The target is a bacterial AraC effector-binding domain-containing protein, possibly a single domain of it.

Target sequence: MKIILIALTIESVILNMEGAHLKIEEFKDVTIAYMRRTGDYGFKNKILMENFKEHLRKENLLNSNSIILGIALDNPADTDRDKLRYDVGLIVSGEPNTALDIRKIPDGMYAVFELPHTEQDVAAFWSNIEQLVGDLTVDKAKPMIERYSADKVAKHLCEFCIPLKTD

Starting nanobody (VHH), numbered sequentially along the chain: QVQLQESGGGLVQAGGSLRLSCAASGSTDNIKVMGWYRQAPGKLRELVAAINIGGEAQYADSVKGRFTISRDNAKNTVYLQMNSLKAEDTAVYYCNALQIRRRILHVYWGQGTQVTVSS

Predicted complex (target, then binder):
């Protein structure tokens, strides 16, 4: 029993929205083993992620079913740059064999977008997020999540999981 | 508010068939997806099948080729035809609906209906 990818009650379903299909997933009881840094977002977050992946390899925690998350916990518009928190985490289940800190990801409904993992496509995604979620509302109380699975990374793809407001 | 009412569960021999129905009532405009989930004792709830308003269906790998989901949009009703049932299909089956109103996603669950497959 290594890793439960996502503990879901509703897996990915496709909503037919004007102009696009929207993929929705429920996150429920998702737990990560993680590392955190504080400071301006950017290149240092990339360094954290690479160091995290190397740590996982050395500890034999990484396999073909592993899911790694990048999580911006703070909004740069509302938080001093030296106080911005960023987490990198491995989804884990049961009692993981690790000394890393453990926490839950906020439960809820997330719109999931798959895109090429390039600086240009990520920047374009961020710039167009309001159009991409369409008639739905982002839940600003929860962080946006970058998600990396081995098969998508092999295809140079990544996923962005955007928390949605639900009633 | 939307209420979901399941029917059609029961006891069936392995290899047999059942047809589940779920009717949505109340304020049913803009129900975008309806579907079926199941939960066996000691297991997490898992998606079985879902169908959107355009008629596109999704299935869990474990049920592909055996189960068929369909939807009557005029009646806001979803059906799950379950053929070639196996013991591992034994679970409580829950109807689910996703509705969008005023830019908010609303998630509804039925009360569940037991499906038991005996050998």
């Amino acid at each position: 029993m290594k890793i439960i990818l996502i503990a879901l009650t509703i897996e990915s379903v496709i909503l037919n929205m004007e102009g696009a299909h929207l993929k929705i997933e429920e996150f429920k009881d998702v737990t990560i083993a993680y590392m955190r840094r504080t400071g301006d977002y950017g290149f240092k977050n990339k360094i954290l992620m690479e160091n995290f992946k190397e740590h996982l390899r050395k500890e034999n925690l990484l396999n073909s079913n592993s899911i790694i998350l990048g999580i911006a916990l703070d909004n740069p518009a509302d938080t001093d740059r030296d106080k911005l928190r960023y987490d990198v985490g491995l989804i884990v289940s049961g009692e993981p064999n690790t000394a890393l800190d453990i926490r839950k990801i906020p439960d809820g409904m997330y719109a999931v977008f798959e895109l090429p993992h390039t600086e240009q496509d990520v920047a374009a995604f961020w710039s167009n997020i309001e159009q991409l979620v369409g008639d739905l509302t982002v839940d600003k109380a929860k962080p946006m999540i970058e998600r990396y699975s081995a098969d998508k990374v092999a295809k140079h793809l990544c996923e962005f999981c955007i928390p949605l407001k639900t009633d | 508010q939307v209420q979901l009412q399941e029917s059609g569960g029961g006891l069936v021999q392995a290899g047999g068939s059942l047809r589940l129905s779920c009717a949505a009532s109340g304020s049913t405009d803009n129900i975008k997806v309806m579907g079926w989930y199941r939960q066996a004792p000691g297991k997490l709830r898992e998606l079985v099948a879902a169908i959107n308003i355009g008629g596109e269906a999704q299935y869990a790998d474990s049920v592909k080729g055996r189960f068929t989901i369909s939807r009557d949009n005029a009646k806001n009703t979803v059906y799950l035809q379950m053929n070639s049932l196996k013991a591992e299909d034994t679970a409580v089956y829950y109807c689910n609906a996703l509705q969008i109103r005023r830019r908010i996603l609303h998630v509804y669950w039925g009360q569940g209906t037991q499906v038991t497959v005996s050998s």

All structures and outcomes here are computed from predicted interfaces, and none is measured.

## Candidate 1

The binder's CDR2 takes A to Y at position 50 and E to N at position 56. This variant may well bind about as tightly as the incumbent, the starting design, which stays. A50 only grazes target V13, whereas Y50 rests against it and hydrogen-bonds to the target's I14 backbone. However, N56 drops E56's hydrogen bond to target H21, and binder Q58 loses its hold on target S12, V13 and I14. Gains and losses plausibly cancel.

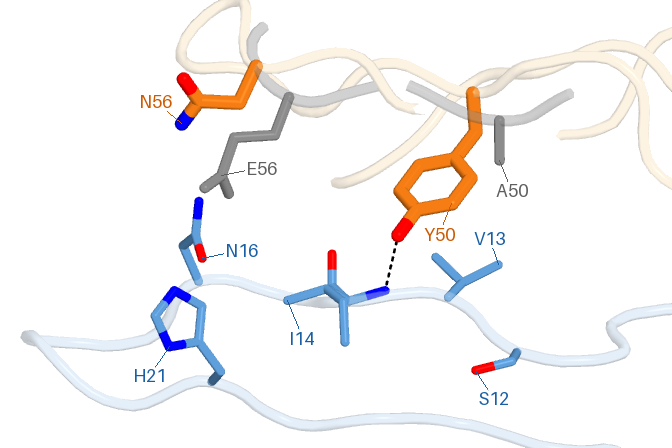
A to Y at position 50 and E to N at position 56 near target V13, I14 and H21, with old side chains gray, new ones orange and target residues blue. Throughout, dashed lines are the polar contacts of just the one model drawn; the discussion ignores those that don't recur across predictions.

## Candidate 2

The substitution is E to F at position 56. In silico, affinity declines sharply relative to the incumbent, and the variant has no reliable placement. Phenylalanine cannot make E56's hydrogen bond to target H21, but candidate 1 loses that bond without a similar decline, so the contacts leave this unexplained.

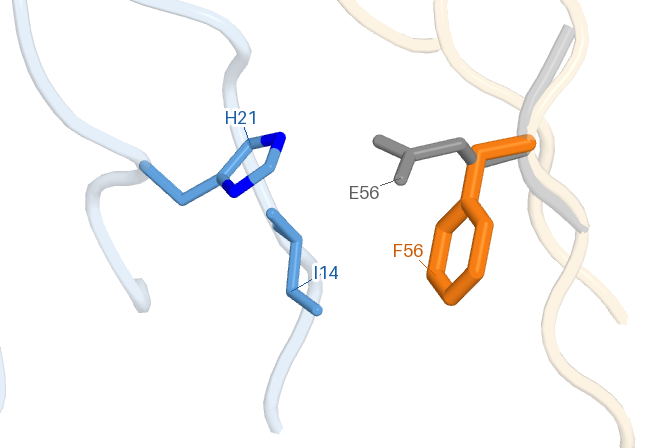
E to F at position 56, overlaid on the earlier pose beside target I14 and H21.

## Candidate 3

D to S at position 29 in CDR1 comes with N to D at position 52 in CDR2. Predicted binding versus the incumbent is far stronger, and both substitutions carry forward. Binder position 29 has no lasting contact before or after, and position 52 goes from brushing target I14 and N16 to brushing only N16.

Elsewhere, binder L44 meets target L8, and the backbone of binder D61 hydrogen-bonds to target E11, despite bringing like charges close. Binder E56 loses its bond to target H21, and binder R103 stops leaning on target L136. These mixed changes do not clearly explain the gain, and neither substitution can be credited alone.

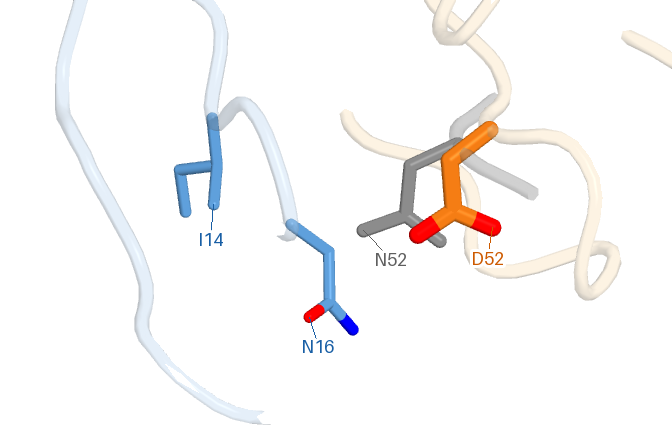
N to D at position 52, with target I14 and N16.

## Candidate 4

Here the binder has K to P at position 32 in CDR1 and L to T at position 105 in CDR3. The predicted consequence is greatly weakened binding, with no dependable pose. In the incumbent, K32 lies against target L15, while L105 nestles against target M109 and T166 and pairs backbones with target K165. Proline may distort CDR1, and the smaller, polar threonine may fit poorly, but the effects cannot be separated.

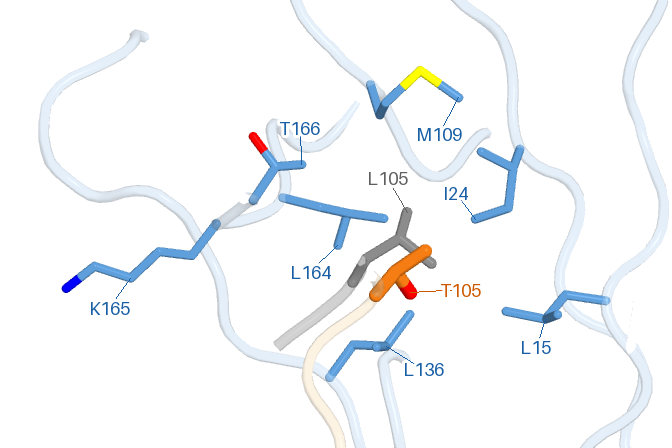
L to T at position 105, overlaid on the earlier pose near target M109, K165 and T166.

## Candidate 5

This candidate combines Y to H at position 59 in CDR2 with R to I at position 103 in CDR3. As a result, predicted affinity decreases. Binder Y59's faint contact with target E11 disappears. R103 had rested on target D135 and hydrogen-bonded to G134, L136 and T137; I103 instead sits against target H21 and K23 in a different pose. Isoleucine has no side-chain donors, so losing that polar anchor is a plausible cause, though not an isolated one.

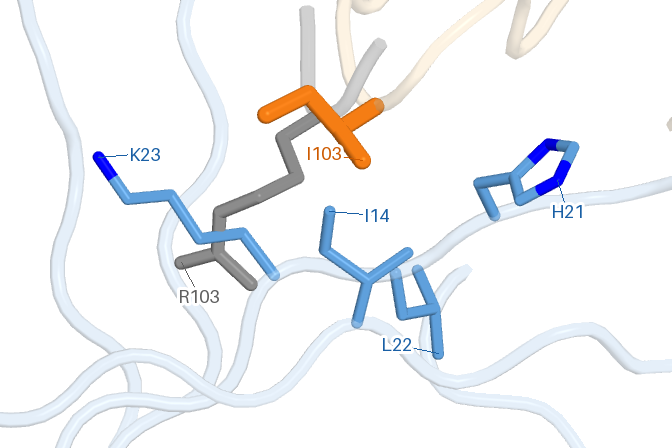
R to I at position 103 near target H21 and K23, with the old binder overlaid on the new pose.

## Candidate 6

The substitution is L to P at position 105. Taken alone, it may well make binding far looser than the incumbent's, and the model cannot place the binder with confidence. Proline lacks both leucine's reach toward target M109 and T166 and a backbone NH, so it probably upsets the local fit that supports pairing with target K165.

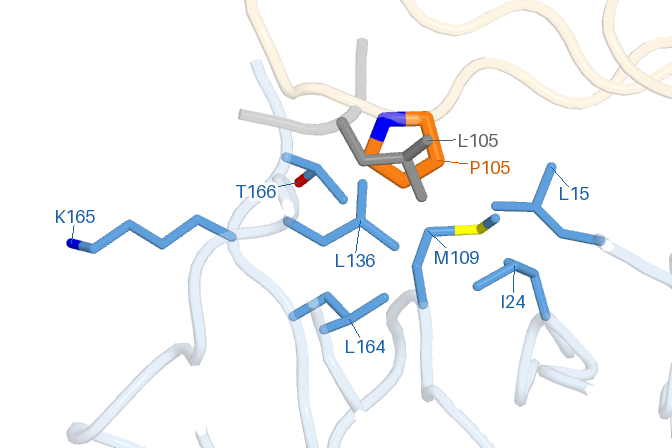
L to P at position 105, with target M109, K165 and T166.

## Candidate 7

V to T at position 33 in CDR1 accompanies L to Y at position 105. In silico, affinity falls steeply, and the binding mode is uncertain. Threonine puts a hydroxyl where binder V33 meets the nonpolar target V13 and L15, and tyrosine may be too bulky for leucine's place. Either could be responsible.

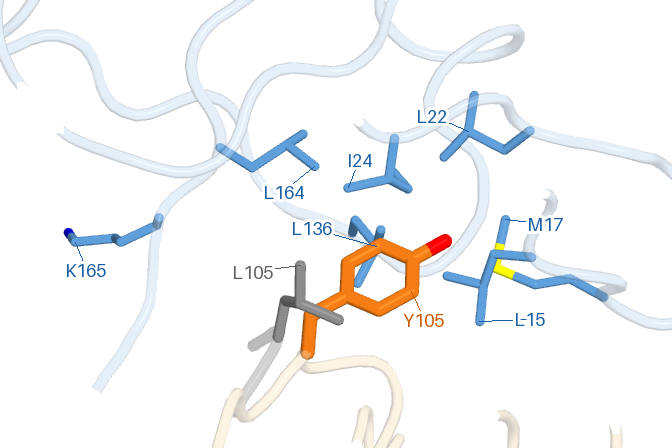
L to Y at position 105, overlaid on the earlier pose near target L136, L164 and K165.

## Candidate 8

E to F at position 56 returns, now on the design from candidate 3. Predicted binding versus the incumbent is roughly equivalent, and the incumbent stays. Neither E56 nor F56 touches the target consistently here, although binder V33 loses contact with target L15. The contrast with candidate 2 suggests that this substitution's effect depends on the surrounding design.

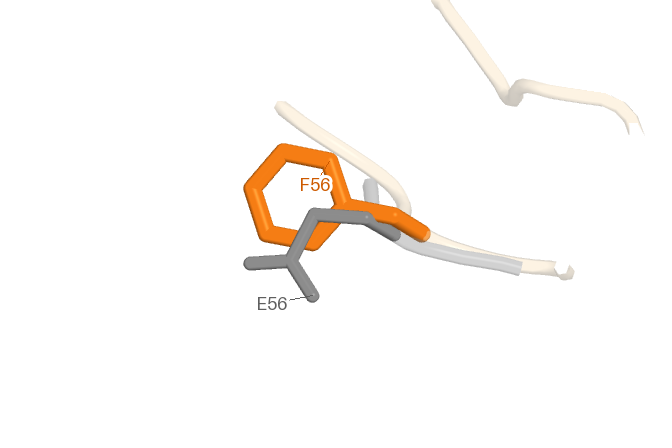
E to F at position 56, with no target residue close enough to draw.

## Candidate 9

The substitution is D to H at position 52. Its modelled consequence is weakened binding. Where D52 only skims target N16, H52 presses against it and hydrogen-bonds to its backbone. Yet binder V33 and L47 both lose target V13, and binder D61 loses its bond to target E11. The larger ring seems to gain a local contact at the expense of the wider interface.

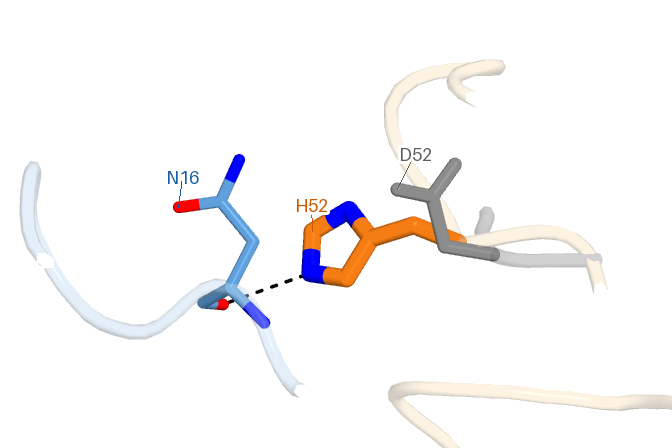
D to H at position 52, with target N16.

## Candidate 10

CDR3 takes L to K at position 98 and L to W at position 105. As a result, expected affinity decreases greatly, and no trustworthy pose emerges. Binder L98 lightly touches target V13 and M109, so lysine brings a charge to nonpolar surroundings. Tryptophan may also crowd the space that L105 fills beside target M109 and T166.

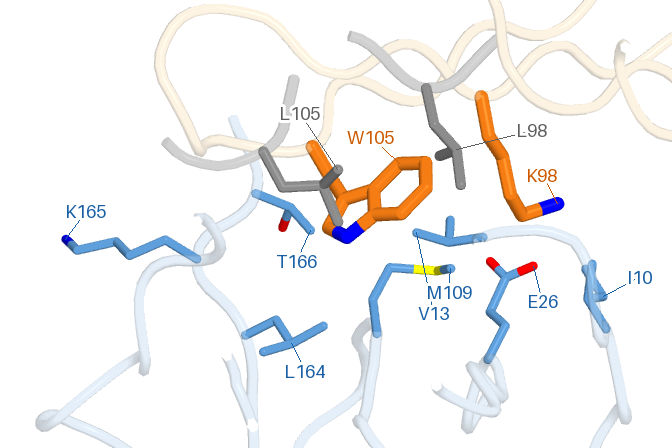
L to K at position 98 and L to W at position 105, near target V13, M109 and T166.

## Candidate 11

R to Y at position 103 is paired with L to F at position 105. This variant may well bind much less tightly than the incumbent, and its placement is unresolved. Rigid rings replace the arginine that bonds to the target's G134 and L136 backbone and the leucine beside target M109. Disturbing both CDR3 anchors probably costs the loop its seat.

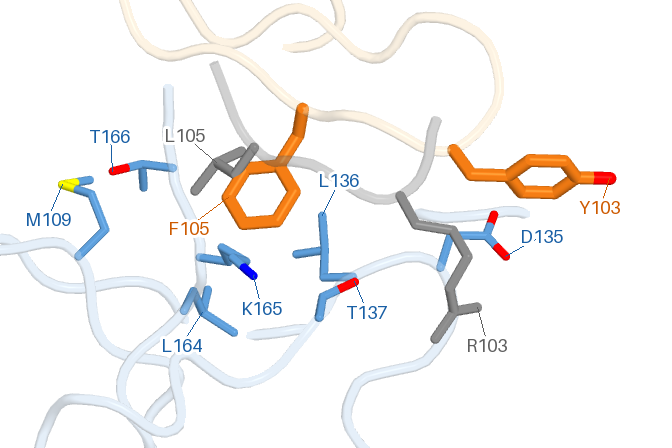
R to Y at position 103 and L to F at position 105, overlaid on the earlier pose near target M109, D135 and L136.

## Candidate 12

The substitutions are L to F at position 98 and L to I at position 105. In silico, affinity drops far below the incumbent's. Binder F98 settles against target V13, but I105 touches target L136 in place of M109 and T166, and no longer pairs with K165. Binder K32, L44 and L47 also lose contacts.

New bonds from binder E56 to target H21 and from binder R103 to target D135, including a salt bridge, apparently do not compensate. Position 105 may need leucine's particular shape, although F98 could share the blame.

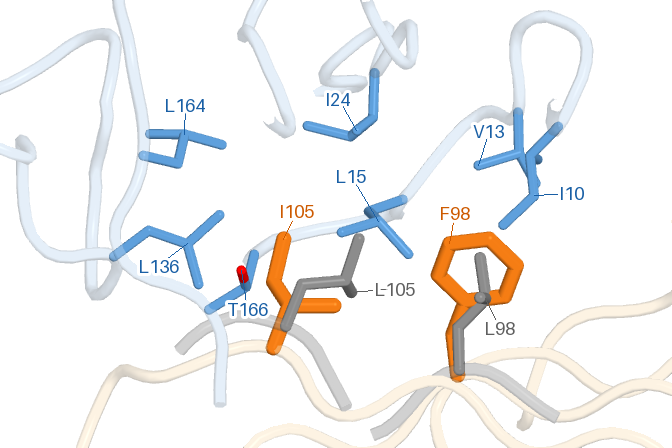
L to F at position 98 and L to I at position 105 near target V13 and L136, with the old binder overlaid on the new pose.

## Candidate 13

D to P at position 52 comes with L to Q at position 105. Predicted binding versus the incumbent is far weaker, with no credible pose. Binder D52 has little target contact to lose, but proline could reshape CDR2. Glutamine puts a polar amide beside target M109, which may suit that spot less well than leucine.

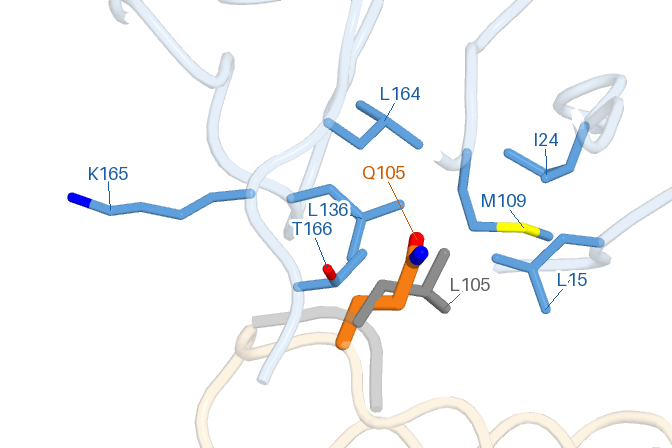
L to Q at position 105, overlaid on the earlier pose near target M109, K165 and T166.

## Candidate 14

V to F at position 33 is combined with E to F at position 56. The predicted consequence is strengthened binding, and both substitutions carry forward. The pose shifts: binder position 33 leaves target V13 and L15 for the nonpolar L22 and I24, and the previously unengaged position 56 now lies against target H21. Binder Y37 gains contact and a hydrogen bond with target E26, and binder Q58 meets target K23. Binder K32, L44 and L47 give up target L15, L8 and E11, respectively.

F56 alone makes little difference in candidate 8, so F33 probably matters, by itself or together with F56.

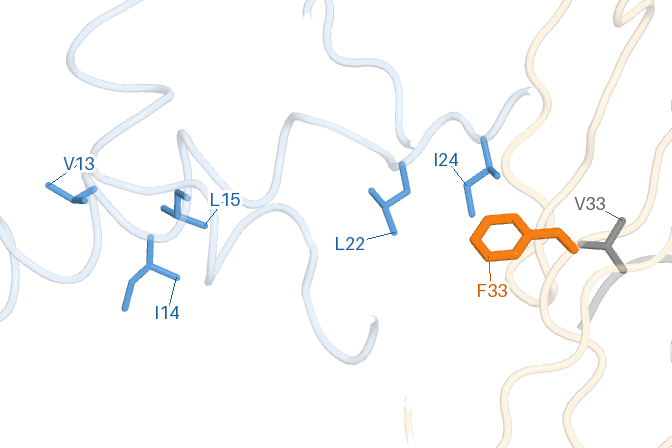
V to F at position 33, with target V13, L15, L22 and I24.

## Candidate 15

The substitution is I to R at position 53 in CDR2. As a result, predicted affinity increases, and this design becomes the incumbent. Neither side chain keeps a contact with the target, so the contacts do not explain the improvement.

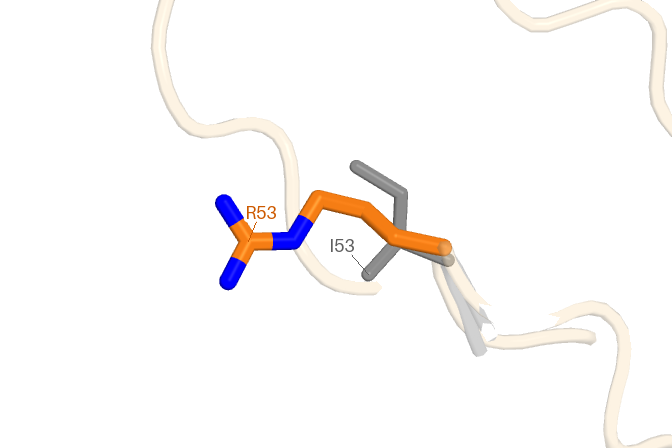
I to R at position 53, with no target residue close enough to draw.

## Candidate 16

The substitution is T to I at position 28 in CDR1. Taken alone, it may well leave binding about as tight as the incumbent's, and it is not kept. Neither residue engages the target, which fits the lack of effect.

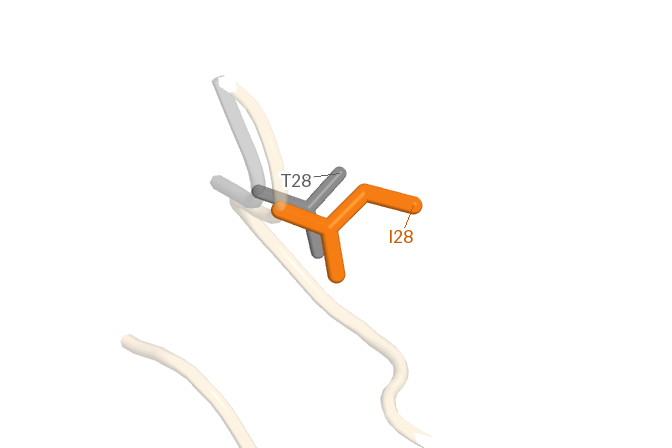
T to I at position 28, with no target residue close enough to draw.

## The resulting design

The best design overall is candidate 15: QVQLQESGGGLVQAGGSLRLSCAASGSTSNIKFMGWYRQAPGKLRELVAAIDRGGFAQYADSVKGRFTISRDNAKNTVYLQMNSLKAEDTAVYYCNALQIRRRILHVYWGQGTQVTVSS

It carries S29, F33, D52, R53 and F56. Its interface is confidently modelled, and it is predicted to bind far more strongly than the start.

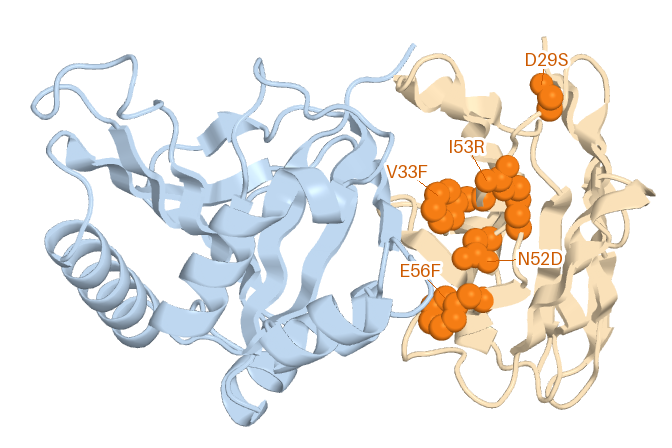
The whole final complex, with the target pale blue, the binder pale orange and side chains that differ from the start as orange spheres.

## What the predictions favor

The predictions favor a CDR3 that keeps R103 and L105. In the final model, binder R103 rests on target D135 and hydrogen-bonds with L136 and T137. Binder L105 sits among target I24, M109, L136 and T166 and pairs backbones with K165 and D167. Nonpolar binder residues L98, I100, I104 and V107 extend this patch.

Outside CDR3, they favor aromatic binder residues: F33 against target L22 and I24, F56 against target H21 and Y37 against target E26. Polar partners complete the interface, with salt bridges from binder K32 to target D135 and binder R45 to target E26, and a hydrogen bond from binder D52 to target H21. Binder S29 and R53 are retained without a clear contact role.

Above all, the predictions argue against replacing L105. Every variant that does so fares far worse, although only proline is tested alone. They also disfavor histidine at binder position 52 and, less directly, replacing R103. A new local contact is a poor bargain when the surrounding interface is lost with it.